# Minibinder design against a Salinisphaera CBS domain protein

A serine on an exposed strand, its backbone available for pairing, marked the binding site on this CBS domain protein from Salinisphaera. Around it lay several leucines, a glutamate-rich helix and loops bearing charges of both signs.

Target sequence: MSNATRARVADIMTRGVLSLRDDQTLFEVRELMGEHQIRNVPILDDTGRPIGLATQKNVLREVLTVTDQHGYAQLDHHLAQIPLSQVLEPDFNTVSSDTPLVEAGRLLLNYRQVSLPVVDDGTLVGILSLVDYVRVFVDRLEAEELSLA

Starting binder: MSASLEPIRNDAGRPGVVLKIERGRKPRYAQIISDDPEELRENAMQALEFFDEETRAAVERLFAQ

The predicted pose of the binder on its target:
């Protein structure tokens, strides 16, 4: 209980995070999300700073907009014409690697953001997601089964 | 497929790498900040967990240089 309160984002976050750059396209982010079942993709500038977040919900919304405008024919071509810089959400929540897990967990619960980029000194160092919390909780339950059985 | 590592430093001057993986004209990036070469390799390979073996092997060779 108290150990969970003292735990930090760095203790459970995913390191080595896949990302894209803002001159890449809506087609590319949709493909990346589908290939790896990723719901949120940080968008970085040339220096590794996160300048936006591509969310599955926002990407789907933009795809639907394109479909309404042009129909399904040649959808991939039309998506490839839309740079991420035009659809980027620059207002997104981040945490630091030192943020307490309780605080970061509250952000995930209170906002409709299923993952939080982890930023230290202006640079992306990881991503924290609901899956990370679930993984830790499942691991704890499995360890406790040895004591409860 | 091509893979490359580019050294970087964050605002505090801490070293790291940017891994670039490209098939066709679709680059993907992974950024790792660490001064420990083994940590760089481990986190890069974690980012590639679901990539094919050809890609993972190519990146392993980059860290072996």
């Amino acid at each position: 209980m108290s150990n969970a309160t003292r735990a930090r984002v760095a203790d459970i976050m995913t390191r080595g995070v896949l990302s894209l750059r803002d001159d890449q396209t809506l087609f590319e982010v949709r493909e990346l999300m589908g290939e790896h079942q990723i719901r949120n993709v940080p968008i970085l500038d040339d220096t590794g700073r996160p300048i936006g977040l591509a969310t599955q919900k926002n990407v789907l919304r933009e795809v639907l907009t394109v479909t309404d405008q042009h129909g399904y024919a040649q959808l991939d071509h039309h998506l490839a014409q839309i740079p991420l810089s035009q659809v980027l959400e620059p207002d997104f929540n981040t945490v630091s690697s030192d943020t307490p897990l309780v605080e970061a967990g509250r952000l995930l619960l209170n906002y409709r953001q299923v993952s939080l980029p982890v930023v230290d000194d202006g640079t992306l160092v990881g991503i924290l997601s609901l899956v990370d919390y679930v993984r830790v909780f499942v691991d704890r339950l499995e360890a406790e089964e040895l004591s409860l059985a | 497929m091509s893979a490359s590592l580019e050294p970087i430093r964050n605002d505090a001057g801490r070293p790291g790498v940017v891994l670039k993986i490209e098939r066709g004209r679709k680059p993907r990036y992974a950024q790792i900040i660490s001064d420990d070469p083994e940590e760089l390799r481990e986190n890069a390979m974690q980012a590639l967990e679901f990539f094919d073996e050809e890609t993972r092997a190519a990146v392993e060779r980059l860290f072996a240089q």

All structures, and every verdict on how an edit affected binding, were computed rather than measured.

In the starting design, which served as the first lead, binder Tyr29 paired its backbone with that serine, target Ser19. This laid the binder's third strand across the site, with a loop and a helix touching the target alongside it.

## 1. Lys26 to Ser, Pro27 to Glu, Gln31 to Asn

Editing Lys26 to Ser, Pro27 to Glu and Gln31 to Asn greatly reduced predicted binding, and the starting design stayed. On the binder's third strand, Lys26 had grazed the acidic helix, Pro27 had rested against target Gln24, and Gln31 had hydrogen-bonded to the backbone of target Gly48 and Leu124. The edited binder could not be placed reliably. A shorter amide or an added negative charge could have been responsible, but the effects were not separated.

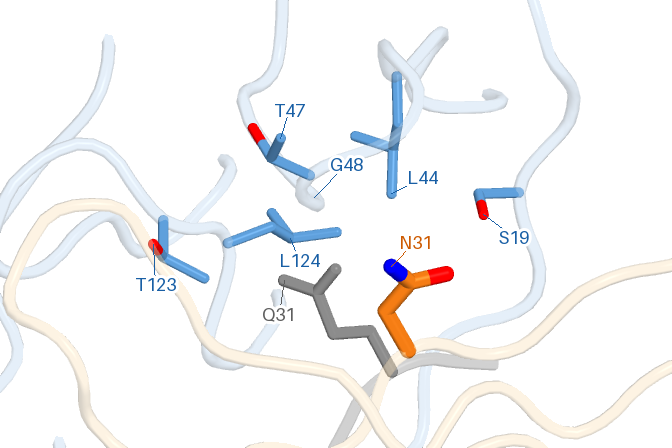
Gln31 to Asn near target Gly48, Thr123 and Leu124, with the old side chain gray, the new one orange and target residues blue. These views use one predicted model apiece and draw its polar contacts as dashes; the description keeps to bonds found in a majority of the models.

## 2. Pro27 to Ala, Arg28 to Tyr

With Pro27 to Ala and Arg28 to Tyr, the design ranked better and became the current lead. Ala27 kept the backbone hydrogen bond to target Gln24. Tyr28 replaced a salt bridge to target Glu35 with a hydrogen bond and lay against Leu20 as well as Leu32, while binder Lys26 took over the salt bridge. Covering the leucines with a ring plausibly helped, though neither edit was tested alone.

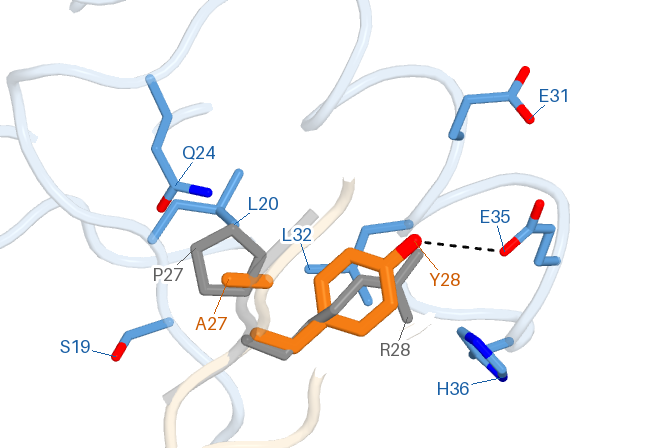
Arg28 to Tyr and Pro27 to Ala, with target Leu20, Gln24, Leu32 and Glu35.

## 3. Gln46 to Asn

Predicted binding was essentially unchanged by Gln46 to Asn, and the edit was not kept. The shorter amide on the binder's helix moved its hydrogen bond from the backbone of target Gly16 to that of Arg15, apparently an even trade.

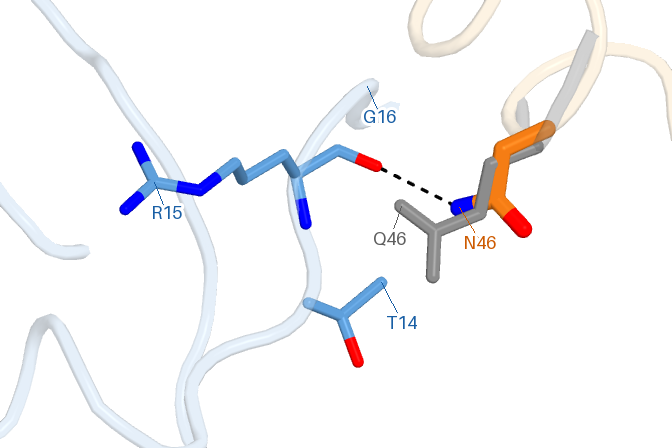
Gln46 to Asn beside target Thr14, Arg15 and Gly16.

## 4. Asn43 to Asp

The design carrying Asn43 to Asp ranked about level with the current lead and did not replace it. This helix residue still leaned on target Arg15 and now formed a salt bridge with it. Surface charge pairs often barely repay the cost of shedding water, which may have applied here.

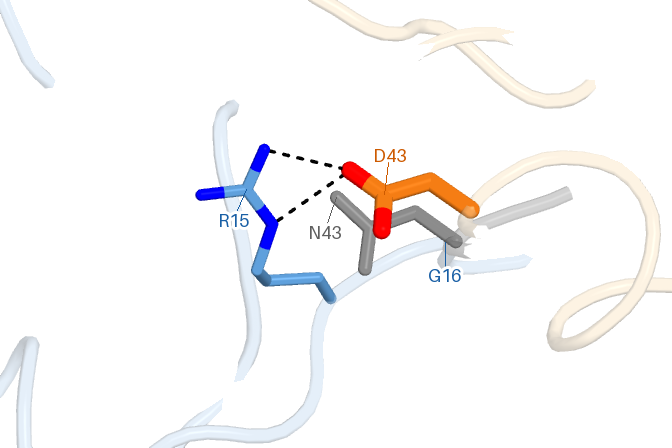
Asn43 to Asp beside target Arg15 and Gly16.

## 5. Gln31 to Lys

Gln31 to Lys was computed to be highly unfavorable and was dropped. In the current lead, the glutamine fitted against target Leu44 and Gly48 and hydrogen-bonded to the Gly48 backbone. With lysine, no dependable binding arrangement emerged, suggesting that this niche suited a neutral amide much better than a long, charged side chain.

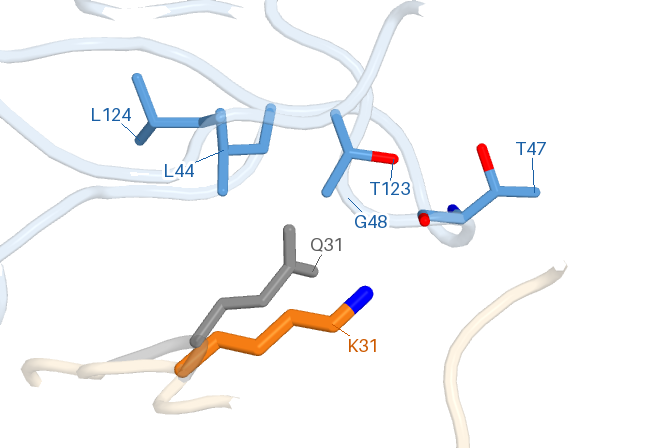
Gln31 to Lys among target Leu44, Gly48, Thr123 and Leu124.

## 6. Ala47 to Ile

Changing Ala47 to Ile gave a design expected to be a weaker binder, so alanine stayed. Either residue sat against target Gly16 and Leu18, but with isoleucine, contacts shifted elsewhere, including the loss of binder Ile33 from target Val125. Extra bulk under the binder's helix may have nudged the whole interface.

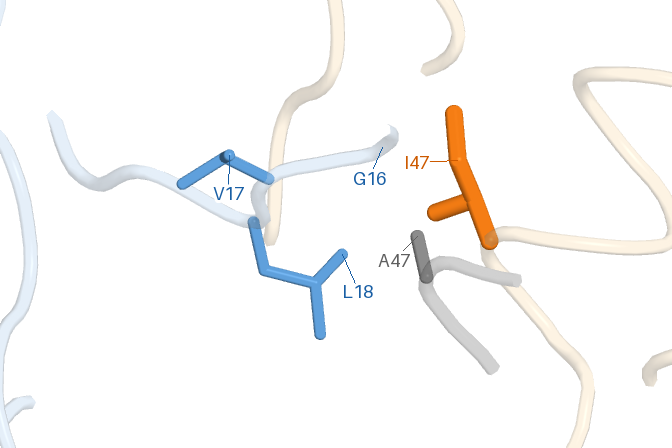
Ala47 to Ile facing target Gly16, Val17 and Leu18.

## 7. Arg23 to Tyr, Lys26 to His, Tyr28 to Phe

The combination of Arg23 to Tyr, Lys26 to His and Tyr28 to Phe was far inferior by the score and was set aside. His26 touched target Glu28 but lacked lysine's salt bridges to Glu31 and Glu35. Phe28 still covered the leucines but had no hydroxyl for Glu35, and position 23 had hardly been in contact to begin with. Lost polar contacts with the acidic helix offered a likely explanation, without singling out one edit.

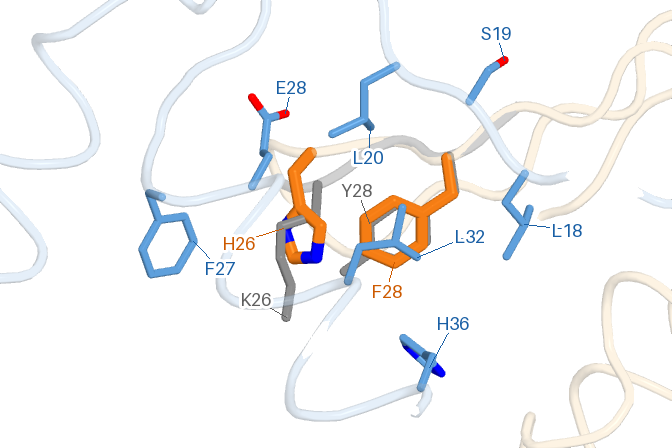
Tyr28 to Phe and Lys26 to His, with target Leu20, Phe27, Glu28 and Leu32.

## 8. Phe50 to Gly

Phe50 to Gly improved predicted binding, making this design the current lead. The binder loop residue only brushed target His36 before and after, so the contacts did not explain the gain. Glycine may have let the loop adopt an easier shape.

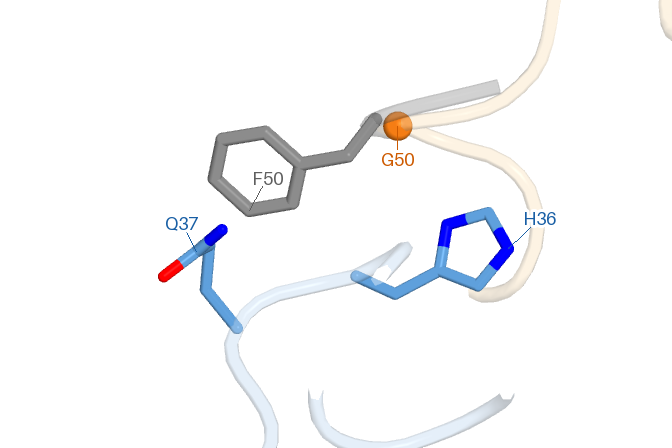
Phe50 to Gly near target His36 and Gln37.

## 9. Arg23 to Asn, Tyr29 to Asp

After Arg23 to Asn and Tyr29 to Asp, the design ranked worse, and neither edit was retained. Arg23, on the binder's second strand, had by now formed a salt bridge with target Glu35, which asparagine lost. Asp29 preserved the backbone pairing with target Ser19 but gave up a further hydrogen bond to it and the ring's contact with Arg21. Binder Lys26 also lost its salt bridge to target Glu31. Either edit could have caused the decline.

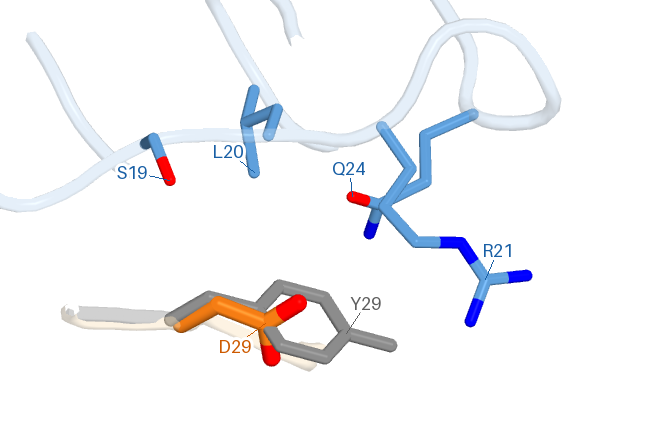
Tyr29 to Asp alongside target Ser19, Leu20, Arg21 and Gln24.

## 10. Tyr28 to Trp

Predicted binding was reduced by Tyr28 to Trp, and the current lead stood. Tryptophan stayed on target Leu32 but lost both the Leu20 contact and the hydrogen bond to Glu35. The larger ring seemed to fit this shallow patch less well.

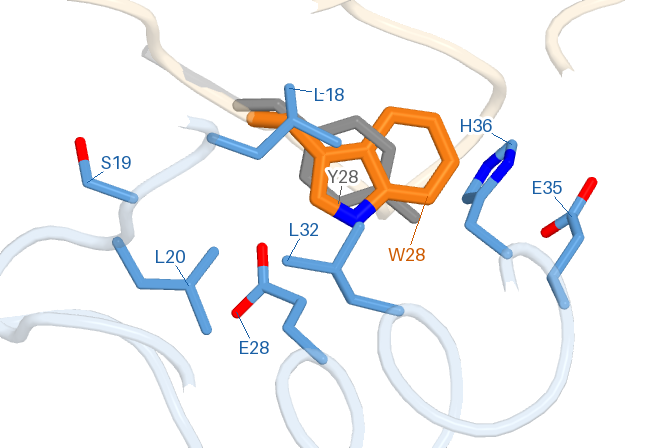
Tyr28 to Trp near target Leu20, Leu32 and Glu35.

## 11. Ile32 to Leu, Gln46 to Asn, Glu49 to Arg

Together, Ile32 to Leu, Gln46 to Asn and Glu49 to Arg were computed to be highly favorable, and all passed into the current lead. Asn46 hydrogen-bonded to the backbone of target Arg15, where glutamine had by then made only glancing contact. Leu32 and Arg49 came just within reach of the same target loop, while binder Tyr28 lost its hydrogen bond to Glu35. These modest changes did not account for so large a gain. Gln46 to Asn alone had been neutral in an earlier lead, so the other edits or the new context probably mattered.

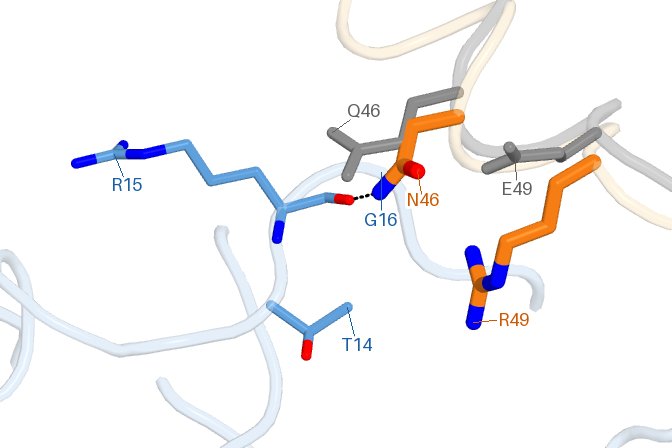
Gln46 to Asn and Glu49 to Arg beside target Thr14, Arg15 and Gly16.

## 12. Asp11 to Lys, Ala12 to Asp

Asp11 to Lys with Ala12 to Asp produced what was expected to be a much weaker binder, and both were discarded. In this binder loop, Asp11 had formed a salt bridge with target Arg49, and Ala12 had rested on target Asp121. The edits put positive beside positive and negative beside negative, making repulsion the likely cause, though each edit's share was unknown.

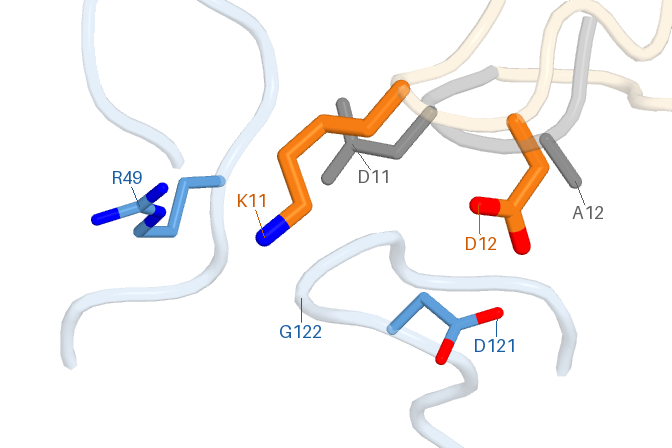
Asp11 to Lys and Ala12 to Asp facing target Arg49, Asp121 and Gly122.

## 13. Asn10 to Ser, Asp11 to Pro

The design with Asn10 to Ser and Asp11 to Pro ranked far worse and went no further. Ser10 still touched target Thr123 but no longer Asp121. Proline, lacking both a charge and a backbone NH, made neither the salt bridge to target Arg49 nor the backbone hydrogen bond to Asp121. A new salt bridge from binder Glu39 to target Arg15 evidently did not compensate.

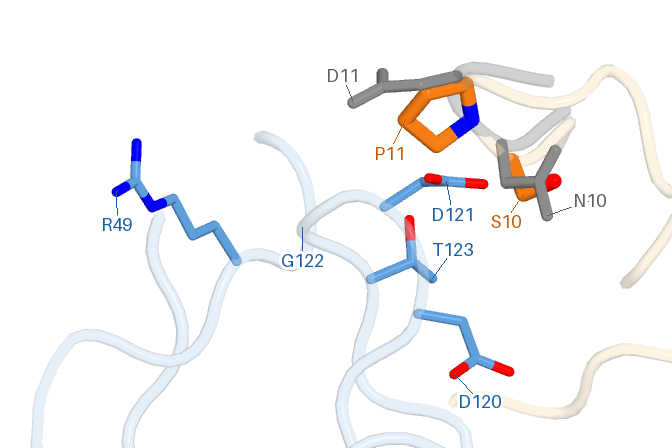
Asp11 to Pro and Asn10 to Ser near target Arg49, Asp121 and Thr123.

## 14. Tyr28 to Phe, Asn46 to Tyr

Pairing Tyr28 to Phe with Asn46 to Tyr sharply reduced predicted binding, leaving the current lead in place. Phe28 covered target Leu20 and Leu32 as tyrosine had. Tyr46 exchanged the hydrogen bond to the Arg15 backbone for contact with target Thr14, and binder Gln31 lost its bond to target Leu124. The contacts pointed toward position 46, but Phe28 had also appeared in design 7 and could not be cleared.

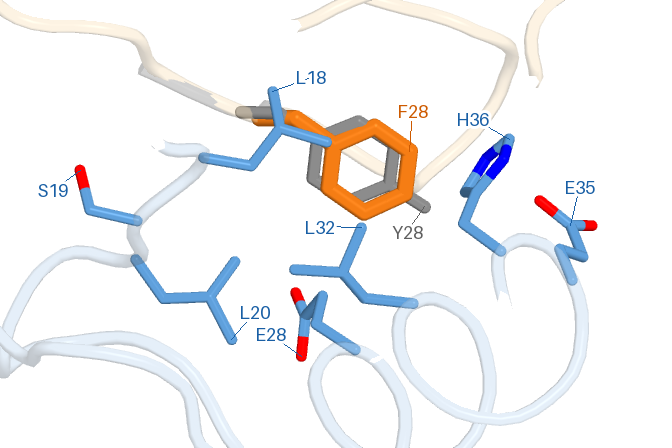
Tyr28 to Phe near target Leu20, Leu32 and Glu35.

## 15. Asp11 to Leu

Asp11 to Leu was inferior by the score and was not adopted. Leucine retained the backbone hydrogen bond and packing with target Asp121, losing only the salt bridge to Arg49. This suggested that the negative charge itself contributed.

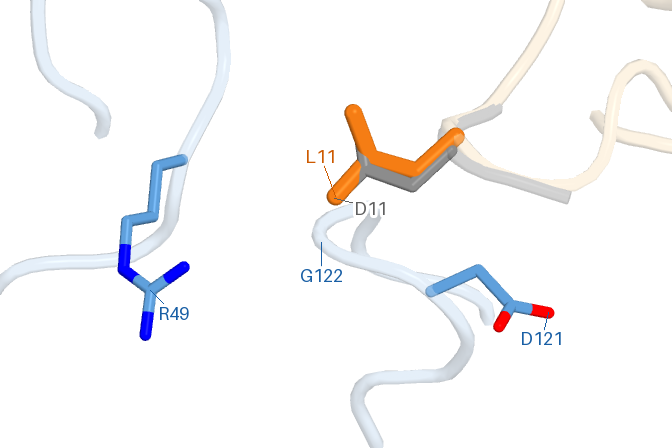
Asp11 to Leu facing target Arg49, Asp121 and Gly122.

## 16. Ile33 to His

With Ile33 to His, predicted binding fell steeply, so isoleucine remained. From the third strand, it had packed against target Thr123 and Val125, whereas histidine reached only Thr123. A flat, polar ring was probably a poor substitute for a branched hydrocarbon next to valine.

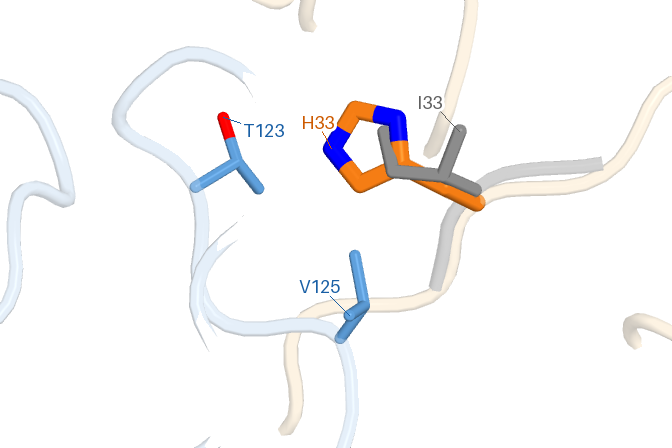
Ile33 to His beside target Thr123 and Val125.

## 17. Gln31 to Leu

The design bearing Gln31 to Leu ranked far worse, and the current lead held. Leucine touched target Gly48 and Thr123 but could not hydrogen-bond to the Gly48 and Leu124 backbone. Binder Asn10 and Asp11 also lost their hold on target Asp121. Similar size was apparently not enough without the amide.

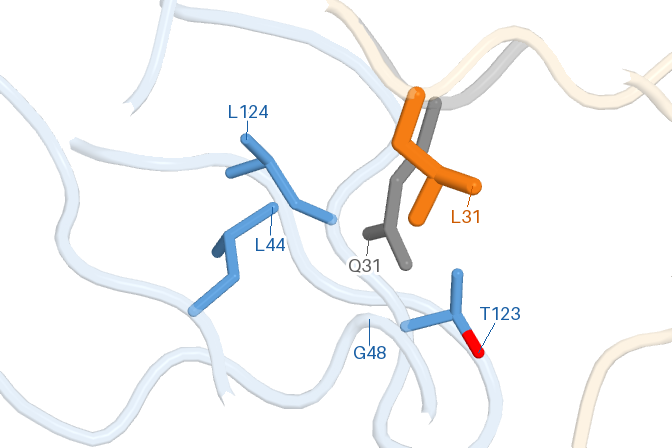
Gln31 to Leu among target Leu44, Gly48, Thr123 and Leu124.

## The best design

Design 11 was the best overall, ranking far better than the start, with a confidently predicted interface. It carried Pro27 to Ala, Arg28 to Tyr, Ile32 to Leu, Gln46 to Asn, Glu49 to Arg and Phe50 to Gly.

Final binder: MSASLEPIRNDAGRPGVVLKIERGRKAYYAQLISDDPEELRENAMNALRGFDEETRAAVERLFAQ

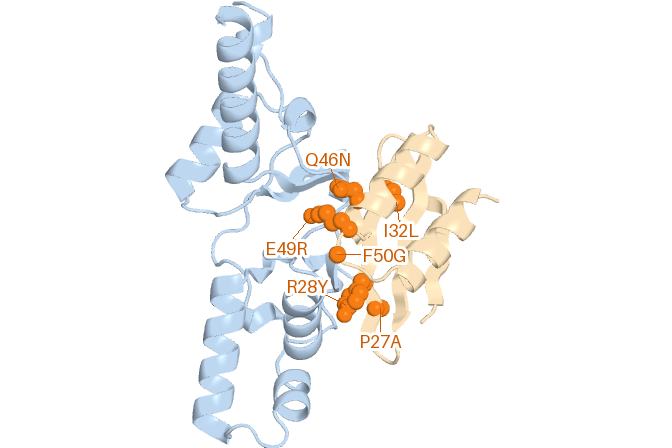
The whole final complex, with the target pale blue, the binder pale orange and side chains that differ from the start as orange spheres.

## What this target wants from a binder

The predictions favored a binder strand paired with target Ser19 through Tyr29. Along it, the clearest preferences were glutamine at 31, bonding to the backbone of target Gly48 and Leu124, and a branched hydrophobic residue at 33 against Val125. The best design also placed tyrosine at 28 over target Leu20 and Leu32, and lysine at 26 beside Glu31 and Glu35.

Off the strand, the predictions favored aspartate at binder position 11 opposite target Arg49, a small residue at 47 against Gly16 and Leu18, and glycine at 50 near His36. Binder Leu32, Asn46 and Arg49 were supported only as a set.

They disfavored extra bulk at binder positions 28 and 47, loss of the amide at 31 and a polar ring at 33. Combined edits also argued against proline at 11 and against like charges facing target Arg49 and Asp121. An added salt bridge to target Arg15 brought no predicted gain by itself.